# Designing a nanobody against YtxJ

The target was the bacillithiol system redox-active protein YtxJ from Flavobacteriales.

Target sequence: MENWRTLNTIEGIDAIIEASNHKPQIIFKHSTTCGISANAHHKLENDFSELEGKVDFYYLDLLANRPISNAVADKTGVLHQSPQIILLKNGEVAYTVTHLAINPTKIAEHL

Starting nanobody, numbered sequentially along the chain: DVQLQASGGGSVQAGGSLRLSCVASQNIFSFQSMGWYRQVPGSQRERVALIQRDRIFYAGSVEGRFTISRDNAKNSIYLQMNNLKPEDSAVYYCRALLSIAYWGQGTQVTVSS

Predicted starting complex, target first:
Amino acid sequence: MENWRTLNTIEGIDAIIEASNHKPQIIFKHSTTCGISANAHHKLENDFSELEGKVDFYYLDLLANRPISNAVADKTGVLHQSPQIILLKNGEVAYTVTHLAINPTKIAEHL
Amino acid sequence: DVQLQASGGGSVQAGGSLRLSCVASQNIFSFQSMGWYRQVPGSQRERVALIQRDRIFYAGSVEGRFTISRDNAKNSIYLQMNNLKPEDSAVYYCRALLSIAYWGQGTQVTVSS
């Protein structure tokens, strides 16, 4: 997705939290070997217009970035799941959802 | 809807202790995390302590002086604050996370030198 950024550093997590004070930030945890993750990825791709222009969207590849994923859980207080959406606003978690409940329209309701 | 009631704030002299309490309106086993945050006027809210399952995290500035704990039977978390410093003066908030974050009313802590 052309509007999806990559989260692959610890420093990137702190930058995302800070940026959430100015614009909503989304972290999407995804596993390339998981069918449920692939389903969530397709939903987000197909209905991304609900979020487009309204958020900075970060993709986190869990297989390549386990320490980063652990740090996200530590810093946000959101228990790790895959797939998982974490929406940040004003330095805090505004919404989080996992697995088959991931829905772009529902995410947009929390912007 | 989740409600959180924070209490236990007050005025103390530096070196003193306070214990904050936060009671949830429901069973706290289901929360992803609970924690204490603090805020001084004009600044962003700062995370002080967090319980996430069996893991506990503290801000470096309260290292060794503050202890977070929970009592599942009372649906409560606590913050024991020892060796308080004027820099610890703030409004303290408790927070619980499910799919969204819930915040308690603030409780004022004032530490005089």

All structures and effects on binding described here were computed, and none was measured in an experiment.

## CDR3 and its neighbours at the target's strand

The first candidate combined S99T and I100R in the nanobody's CDR3. Ser99 had made a backbone hydrogen bond with target Thr96, and Ile100 had rested against target Tyr95. The nanobody was predicted to bind about as well as before, so the starting design remained the parent sequence. Thr99 kept the backbone bond, and Arg100 lay against target Ala94. Binder Ala101 and Arg95 gained hydrogen bonds to the target backbone at Val93 and Thr76, respectively, for no net benefit.

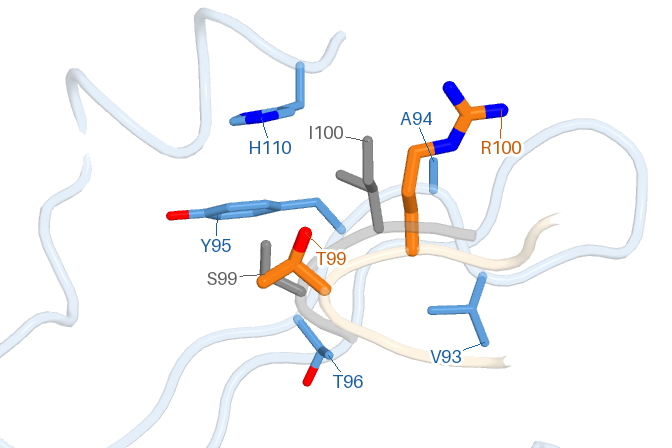
S99T and I100R near target Val93 to Thr96 and His110, with old side chains gray, new ones orange and target residues blue. Dashes in these pictures mark polar contacts in a single prediction; a bond that most other predictions lack is treated as absent in the text.

L50N and L97F came next. Leu50 had only grazed target Asp74 and Gly77, while Leu97 had sat against target Val78 and Val93. The parent sequence was predicted to be by far the better binder. The candidate could not be placed reliably on the target, and either replacement could have been responsible.

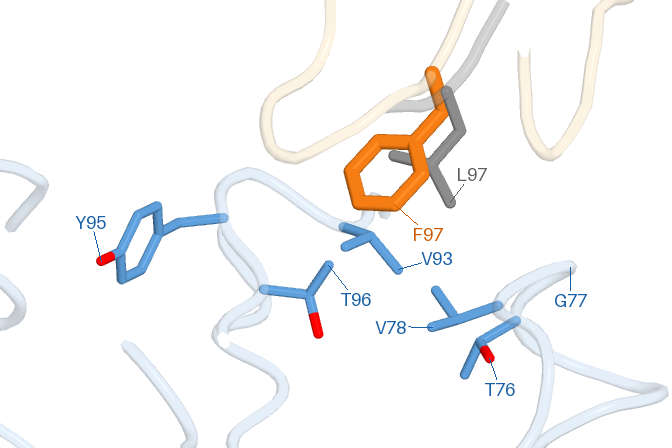
L97F among target Thr76, Gly77, Val78, Val93, Tyr95 and Thr96.

R95G and L98D replaced an arginine that had formed a salt bridge with target Glu92 and a leucine that had brushed target Thr96. The pair greatly hindered modelled binding, and no convincing complex emerged. Removing a positive charge and adding a negative one may have suited the acidic Glu92 poorly.

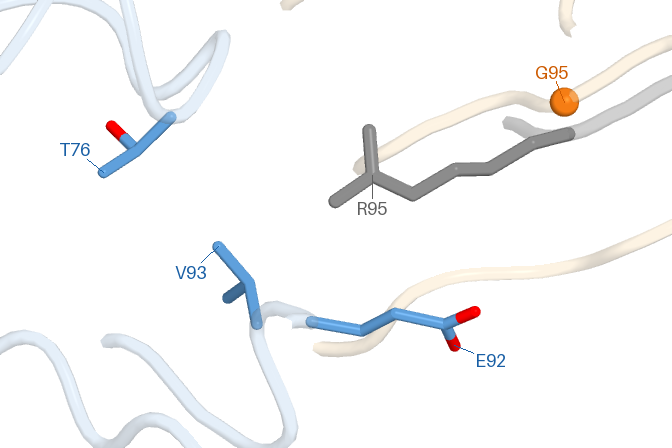
R95G near target Thr76, Glu92 and Val93.

R95T and L97P changed the same arginine along with the leucine on target Val78 and Val93. They made the nanobody a far worse predicted binder, with no dependable placement. Threonine cannot form the salt bridge, and proline may have distorted the loop.

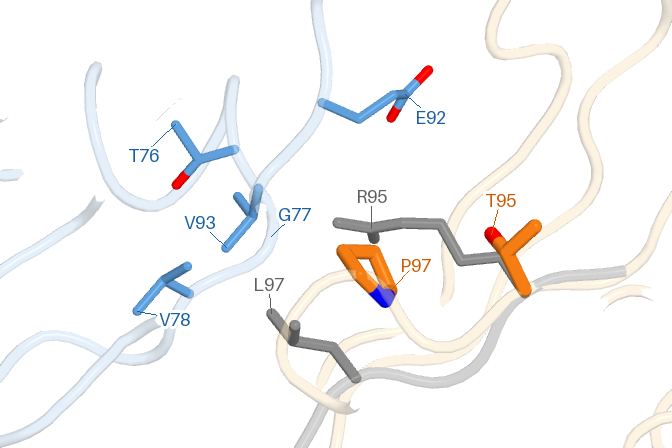
L97P and R95T laid onto the parent's pose, beside target Thr76, Gly77, Val78, Glu92 and Val93.

## Around the target's helix and adjoining loop

R55Y and F57K altered two CDR2 residues facing target Asp74, which Arg55 had met with a salt bridge and Phe57 with its ring. The calculation left the parent sequence as the better binder. Tyr55 hydrogen-bonded to the aspartate and Lys57 took over the salt bridge, but binder Gln52 lost its bond to the backbone of target Ala73. Adding polar partners for Asp74 was apparently not enough.

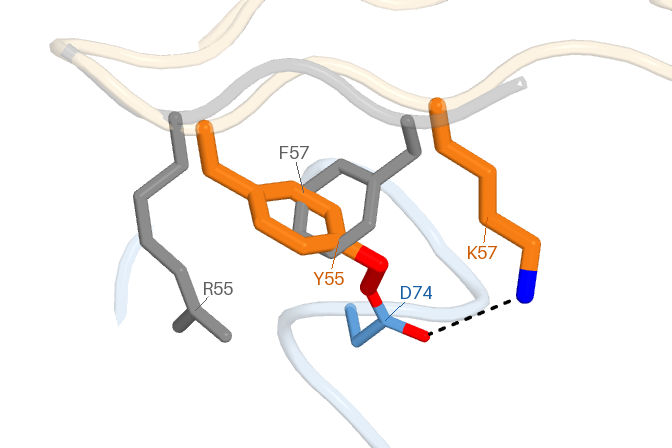
R55Y and F57K beside target Asp74.

F57K was then paired with Q32R in CDR1. Phe57 had touched target Asp74, and Gln32 had lain against target Leu79 while hydrogen-bonding to its backbone. Predicted binding suffered badly. There was no trustworthy structure to inspect, though arginine may have been unable to reproduce the glutamine's fit.

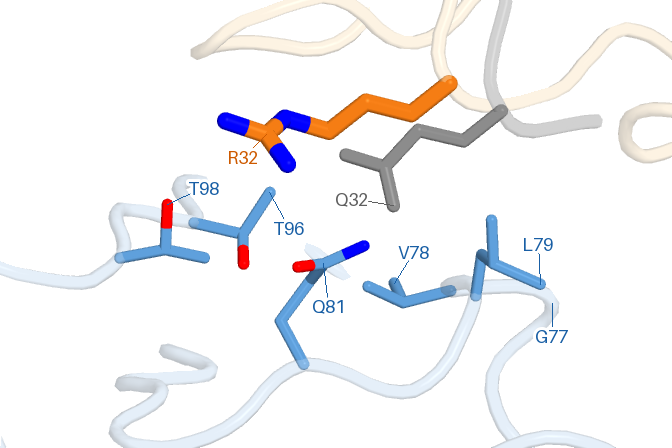
Q32R near target Gly77, Val78, Leu79, Gln81, Thr96 and Thr98.

Q32L, R55N and R95Y replaced the polar partners of the target's Leu79 backbone, Asp74 and Glu92, respectively. This candidate was computed to bind far worse and found no well-defined position. It gave up both salt bridges at once, but the contributions of the replacements could not be separated.

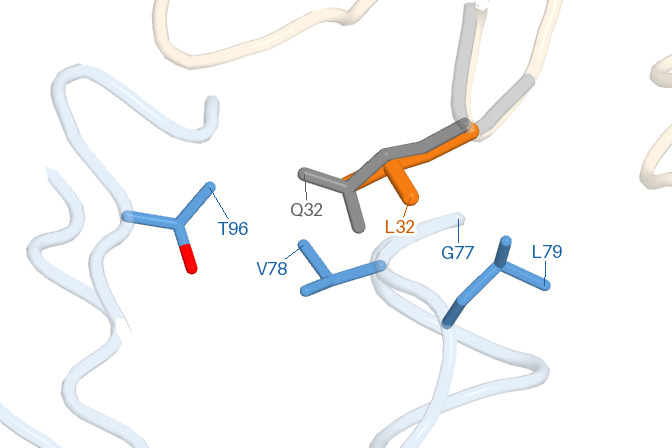
Q32L laid onto the parent's pose, near target Gly77, Val78, Leu79 and Thr96.

The next candidate carried Q52E and S99A. Gln52 had bonded to the backbone of target Ala73 and touched target Gly77 and Leu79, while Ser99 had paired with the backbone of target Thr96. The parent sequence remained much the better predicted binder, and the candidate's placement was uncertain. Since alanine can still make a backbone bond, the likelier problem was a new negative charge near target Asp74.

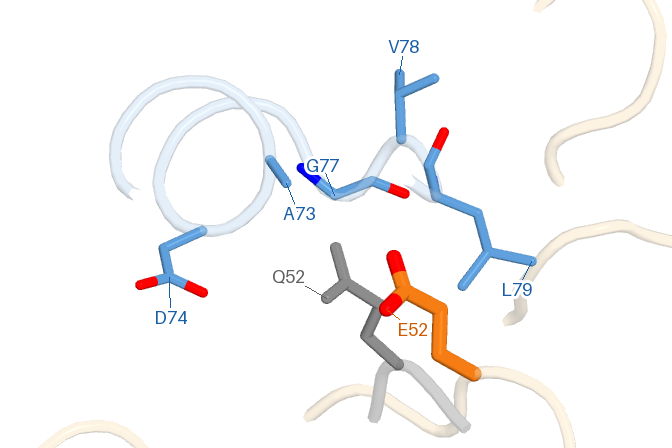
Q52E beside target Ala73, Asp74, Gly77, Val78 and Leu79.

Q52M and R55H replaced that glutamine together with the arginine bridging to target Asp74. They helped predicted binding, and this candidate became the parent sequence. Met52 lay against target Gly77 and Leu79, while His55 made no persistent contact. Both the hydrogen bond and the salt bridge had gone, suggesting that nonpolar packing mattered more here, although neither replacement was tested alone.

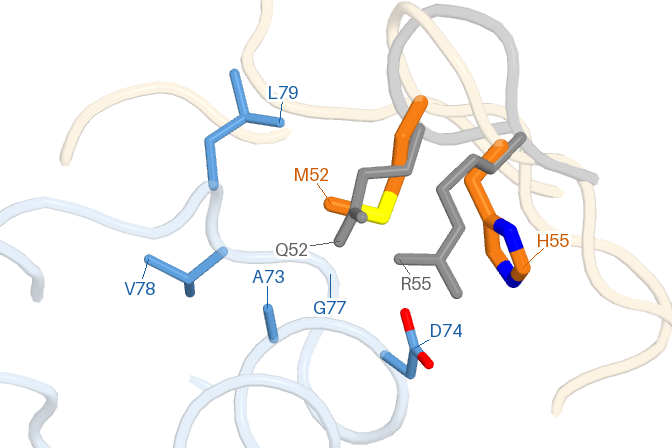
Q52M and R55H near target Ala73, Asp74, Gly77, Val78 and Leu79.

## The target's valines and the CDR3 backbone

S33R and L97G were made on this new parent. Ser33 had sat against target Gly77 and bonded to its backbone, and Leu97 had covered target Val78 and Val93. The nanobody was predicted to bind far worse, and no reliable complex formed. Arginine may have been too large for the serine's place, and glycine offered the valines no side chain.

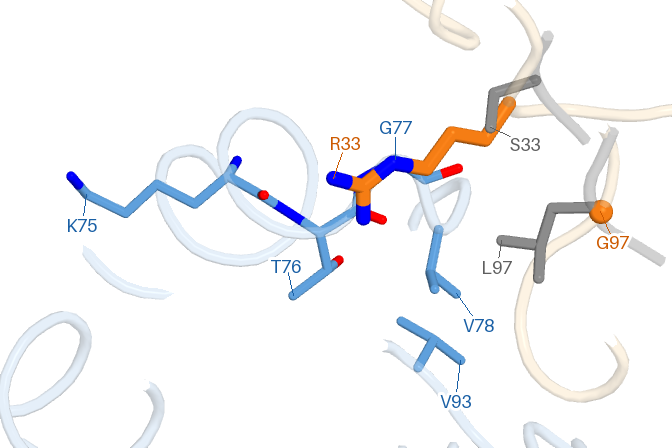
L97G and S33R laid onto the parent's pose, near target Lys75 to Val78 and Val93.

R95Q and L97P followed. In this parent, Arg95 only skimmed target Thr76, Glu92 and Val93, whereas Leu97 still pressed on both valines. The parent sequence was expected to be the better binder by a wide margin. As with the earlier proline candidate, the placement was unresolved, consistent with a need for Leu97, although Arg95 had changed both times.

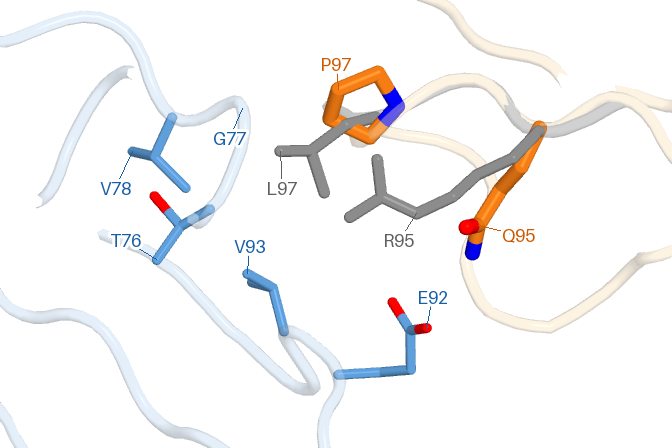
L97P and R95Q laid onto the parent's pose, beside target Thr76, Gly77, Val78, Glu92 and Val93.

I100R was then made alone, replacing an isoleucine that had touched target Ala94 and Tyr95. It helped modelled binding and was carried forward. Arg100 rested on Ala94, and binder Ser99 lost its contact with Tyr95. Binder Ala101 now met target Glu92 and paired its backbone with target Val93. The benefit probably came from this seating of CDR3 along the strand, since the arginine made no salt bridge. The first candidate's lack of benefit may have reflected S99T or its different parent.

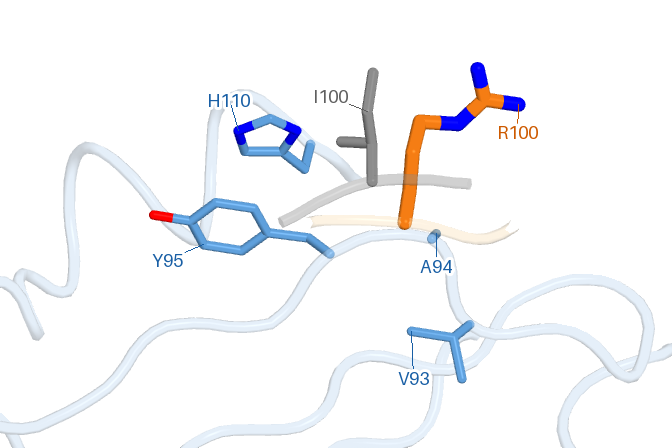
I100R beside target Val93, Ala94, Tyr95 and His110.

L97F and S99R enlarged the residue on the target's valines and the one paired with target Thr96. Together they made the nanobody a much poorer predicted binder. Phe97 still touched the valines and also reached Thr96, but Arg99 held no steady contact. Binder Arg100 left target Ala94, Ala101 lost its bond to target Val93, and binder Arg47 approached the like-charged target Lys75. The added bulk seemed to have lifted CDR3 off the strand.

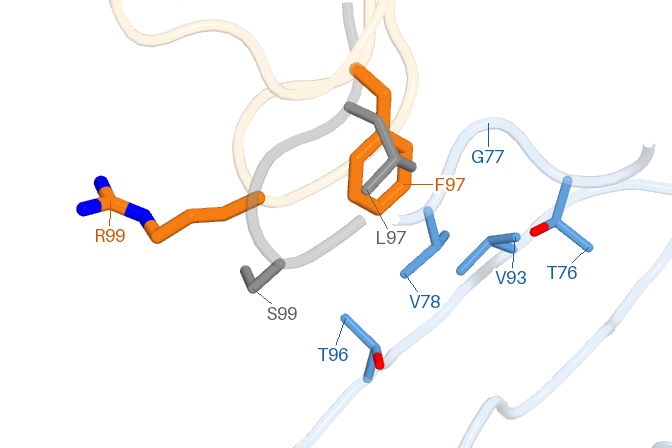
L97F and S99R near target Thr76, Gly77, Val78, Val93 and Thr96.

A101V changed only the alanine that had touched target Glu92 and paired with target Val93. The parent sequence was predicted to stay the better binder. Val101 kept both interactions, so the contacts did not explain the loss.

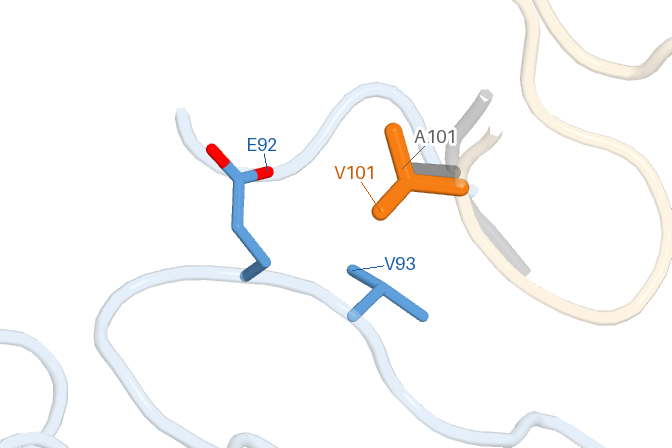
A101V beside target Glu92 and Val93.

## CDR2 and the flanking loops

M52L, R53G and F57N were introduced together. Met52 had lain against target Ala73, Gly77 and Leu79, Arg53 had leaned on Leu79, and Phe57 by now scarcely reached target Asp74. The combination improved predicted binding and became the parent sequence. Leu52 kept the methionine's contacts, Gly53 only grazed Leu79, and Asn57 hydrogen-bonded to Asp74. The less flexible leucine or the new bond may have helped, but no single replacement could be credited.

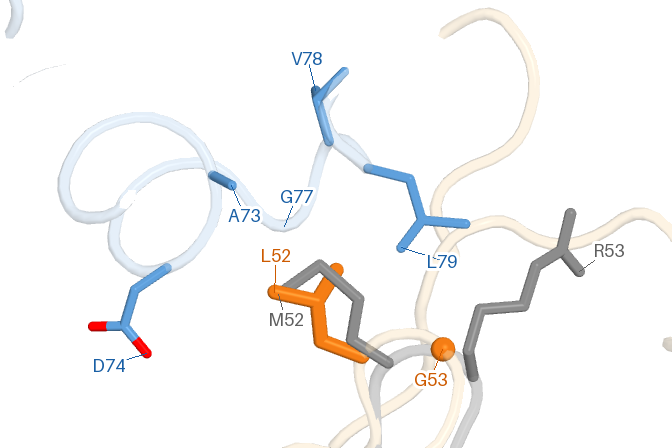
M52L and R53G near target Ala73, Asp74, Gly77, Val78 and Leu79.

L50T replaced a leucine in only glancing contact with target Asp74. On its own it made the nanobody bind far worse in the prediction, leaving no credible placement. So slight a contact could not explain this. Leu50 may have supported neighbouring binder residues in a way that a short polar side chain could not, which would also fit the earlier L50N candidate.

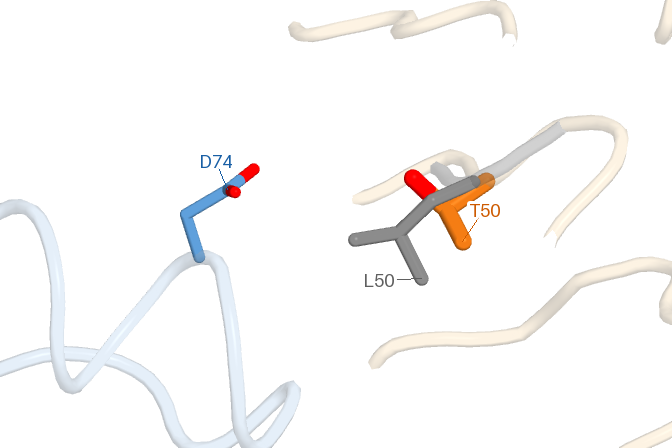
L50T laid onto the parent's pose, beside target Asp74.

R100I restored the original isoleucine where arginine had rested on target Ala94. The parent sequence was again computed to be the better binder. Ile100 returned to target Tyr95, binder Ala101 lost its hold on target Glu92 and Val93, and binder Arg47 lost a salt bridge with target Asp74. This supported the inference that Arg100 helped seat the adjacent backbone.

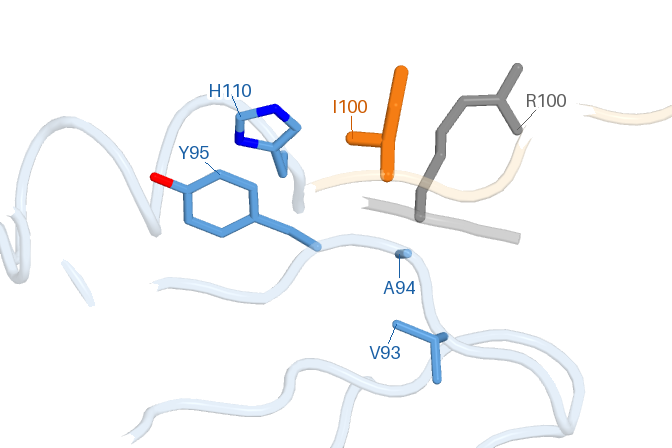
R100I near target Val93, Ala94, Tyr95 and His110.

Q32F, L50R and L52F brought in larger side chains. Gln32 had engaged target Val78 and Leu79, Leu50 had brushed target Asp74, and Leu52 had covered target Ala73, Gly77 and Leu79. The set hindered predicted binding and was not kept. Arg50 bonded to the target backbone at Lys75 and Thr76, and Phe52 met target Asp74, Gly77 and Leu79, but Phe32 found no lasting contact. Binder Arg47 switched from target Asp74 to Glu92. The new interactions apparently did not repay those lost.

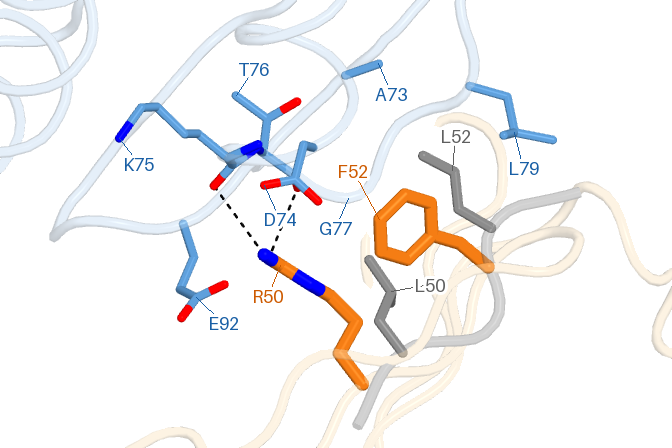
L52F and L50R among target Ala73 to Gly77, Leu79 and Glu92.

## The whole interface

The best design carried Q52L, R53G, R55H, F57N and I100R. It was predicted to bind far better than the starting nanobody, with a confidently modelled interface.

Final sequence: DVQLQASGGGSVQAGGSLRLSCVASQNIFSFQSMGWYRQVPGSQRERVALILGDHINYAGSVEGRFTISRDNAKNSIYLQMNNLKPEDSAVYYCRALLSRAYWGQGTQVTVSS

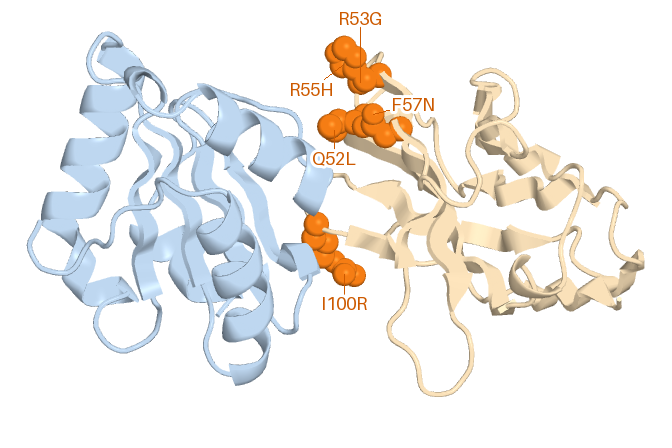
The final complex, with the target pale blue, the binder pale orange and side chains that differ from the start as orange spheres.

The predictions favored a binder that held both the target's Gly77 to Leu79 loop and its Glu92 to Thr96 strand. At the loop, binder Gln32 and the small Ser33 supplied hydrogen bonds to the backbone, and an aliphatic residue at 52 supplied packing. Binder Leu97 spanned loop and strand by covering target Val78 and Val93. At the nearby helix, binder Arg47 and Asn57 gave target Asp74 polar partners, while the arginines at 53 and 55 were dispensable in the combinations kept.

Along the strand, the predictions favored backbone pairing through small residues at binder positions 99 and 101, with arginine rather than isoleucine between them. Binder Arg95 and Trp103 offered target Glu92 a positive charge and a hydrogen bond donor.

The clearest replacements to avoid, each tested alone, were L50T, A101V and the reversion R100I. Predicted binding also fell in every candidate that replaced binder Gln32, Ser33, Arg95 or Leu97, or that put glutamate at 52, lysine at 57 or arginine at 99, although those changes always came with others.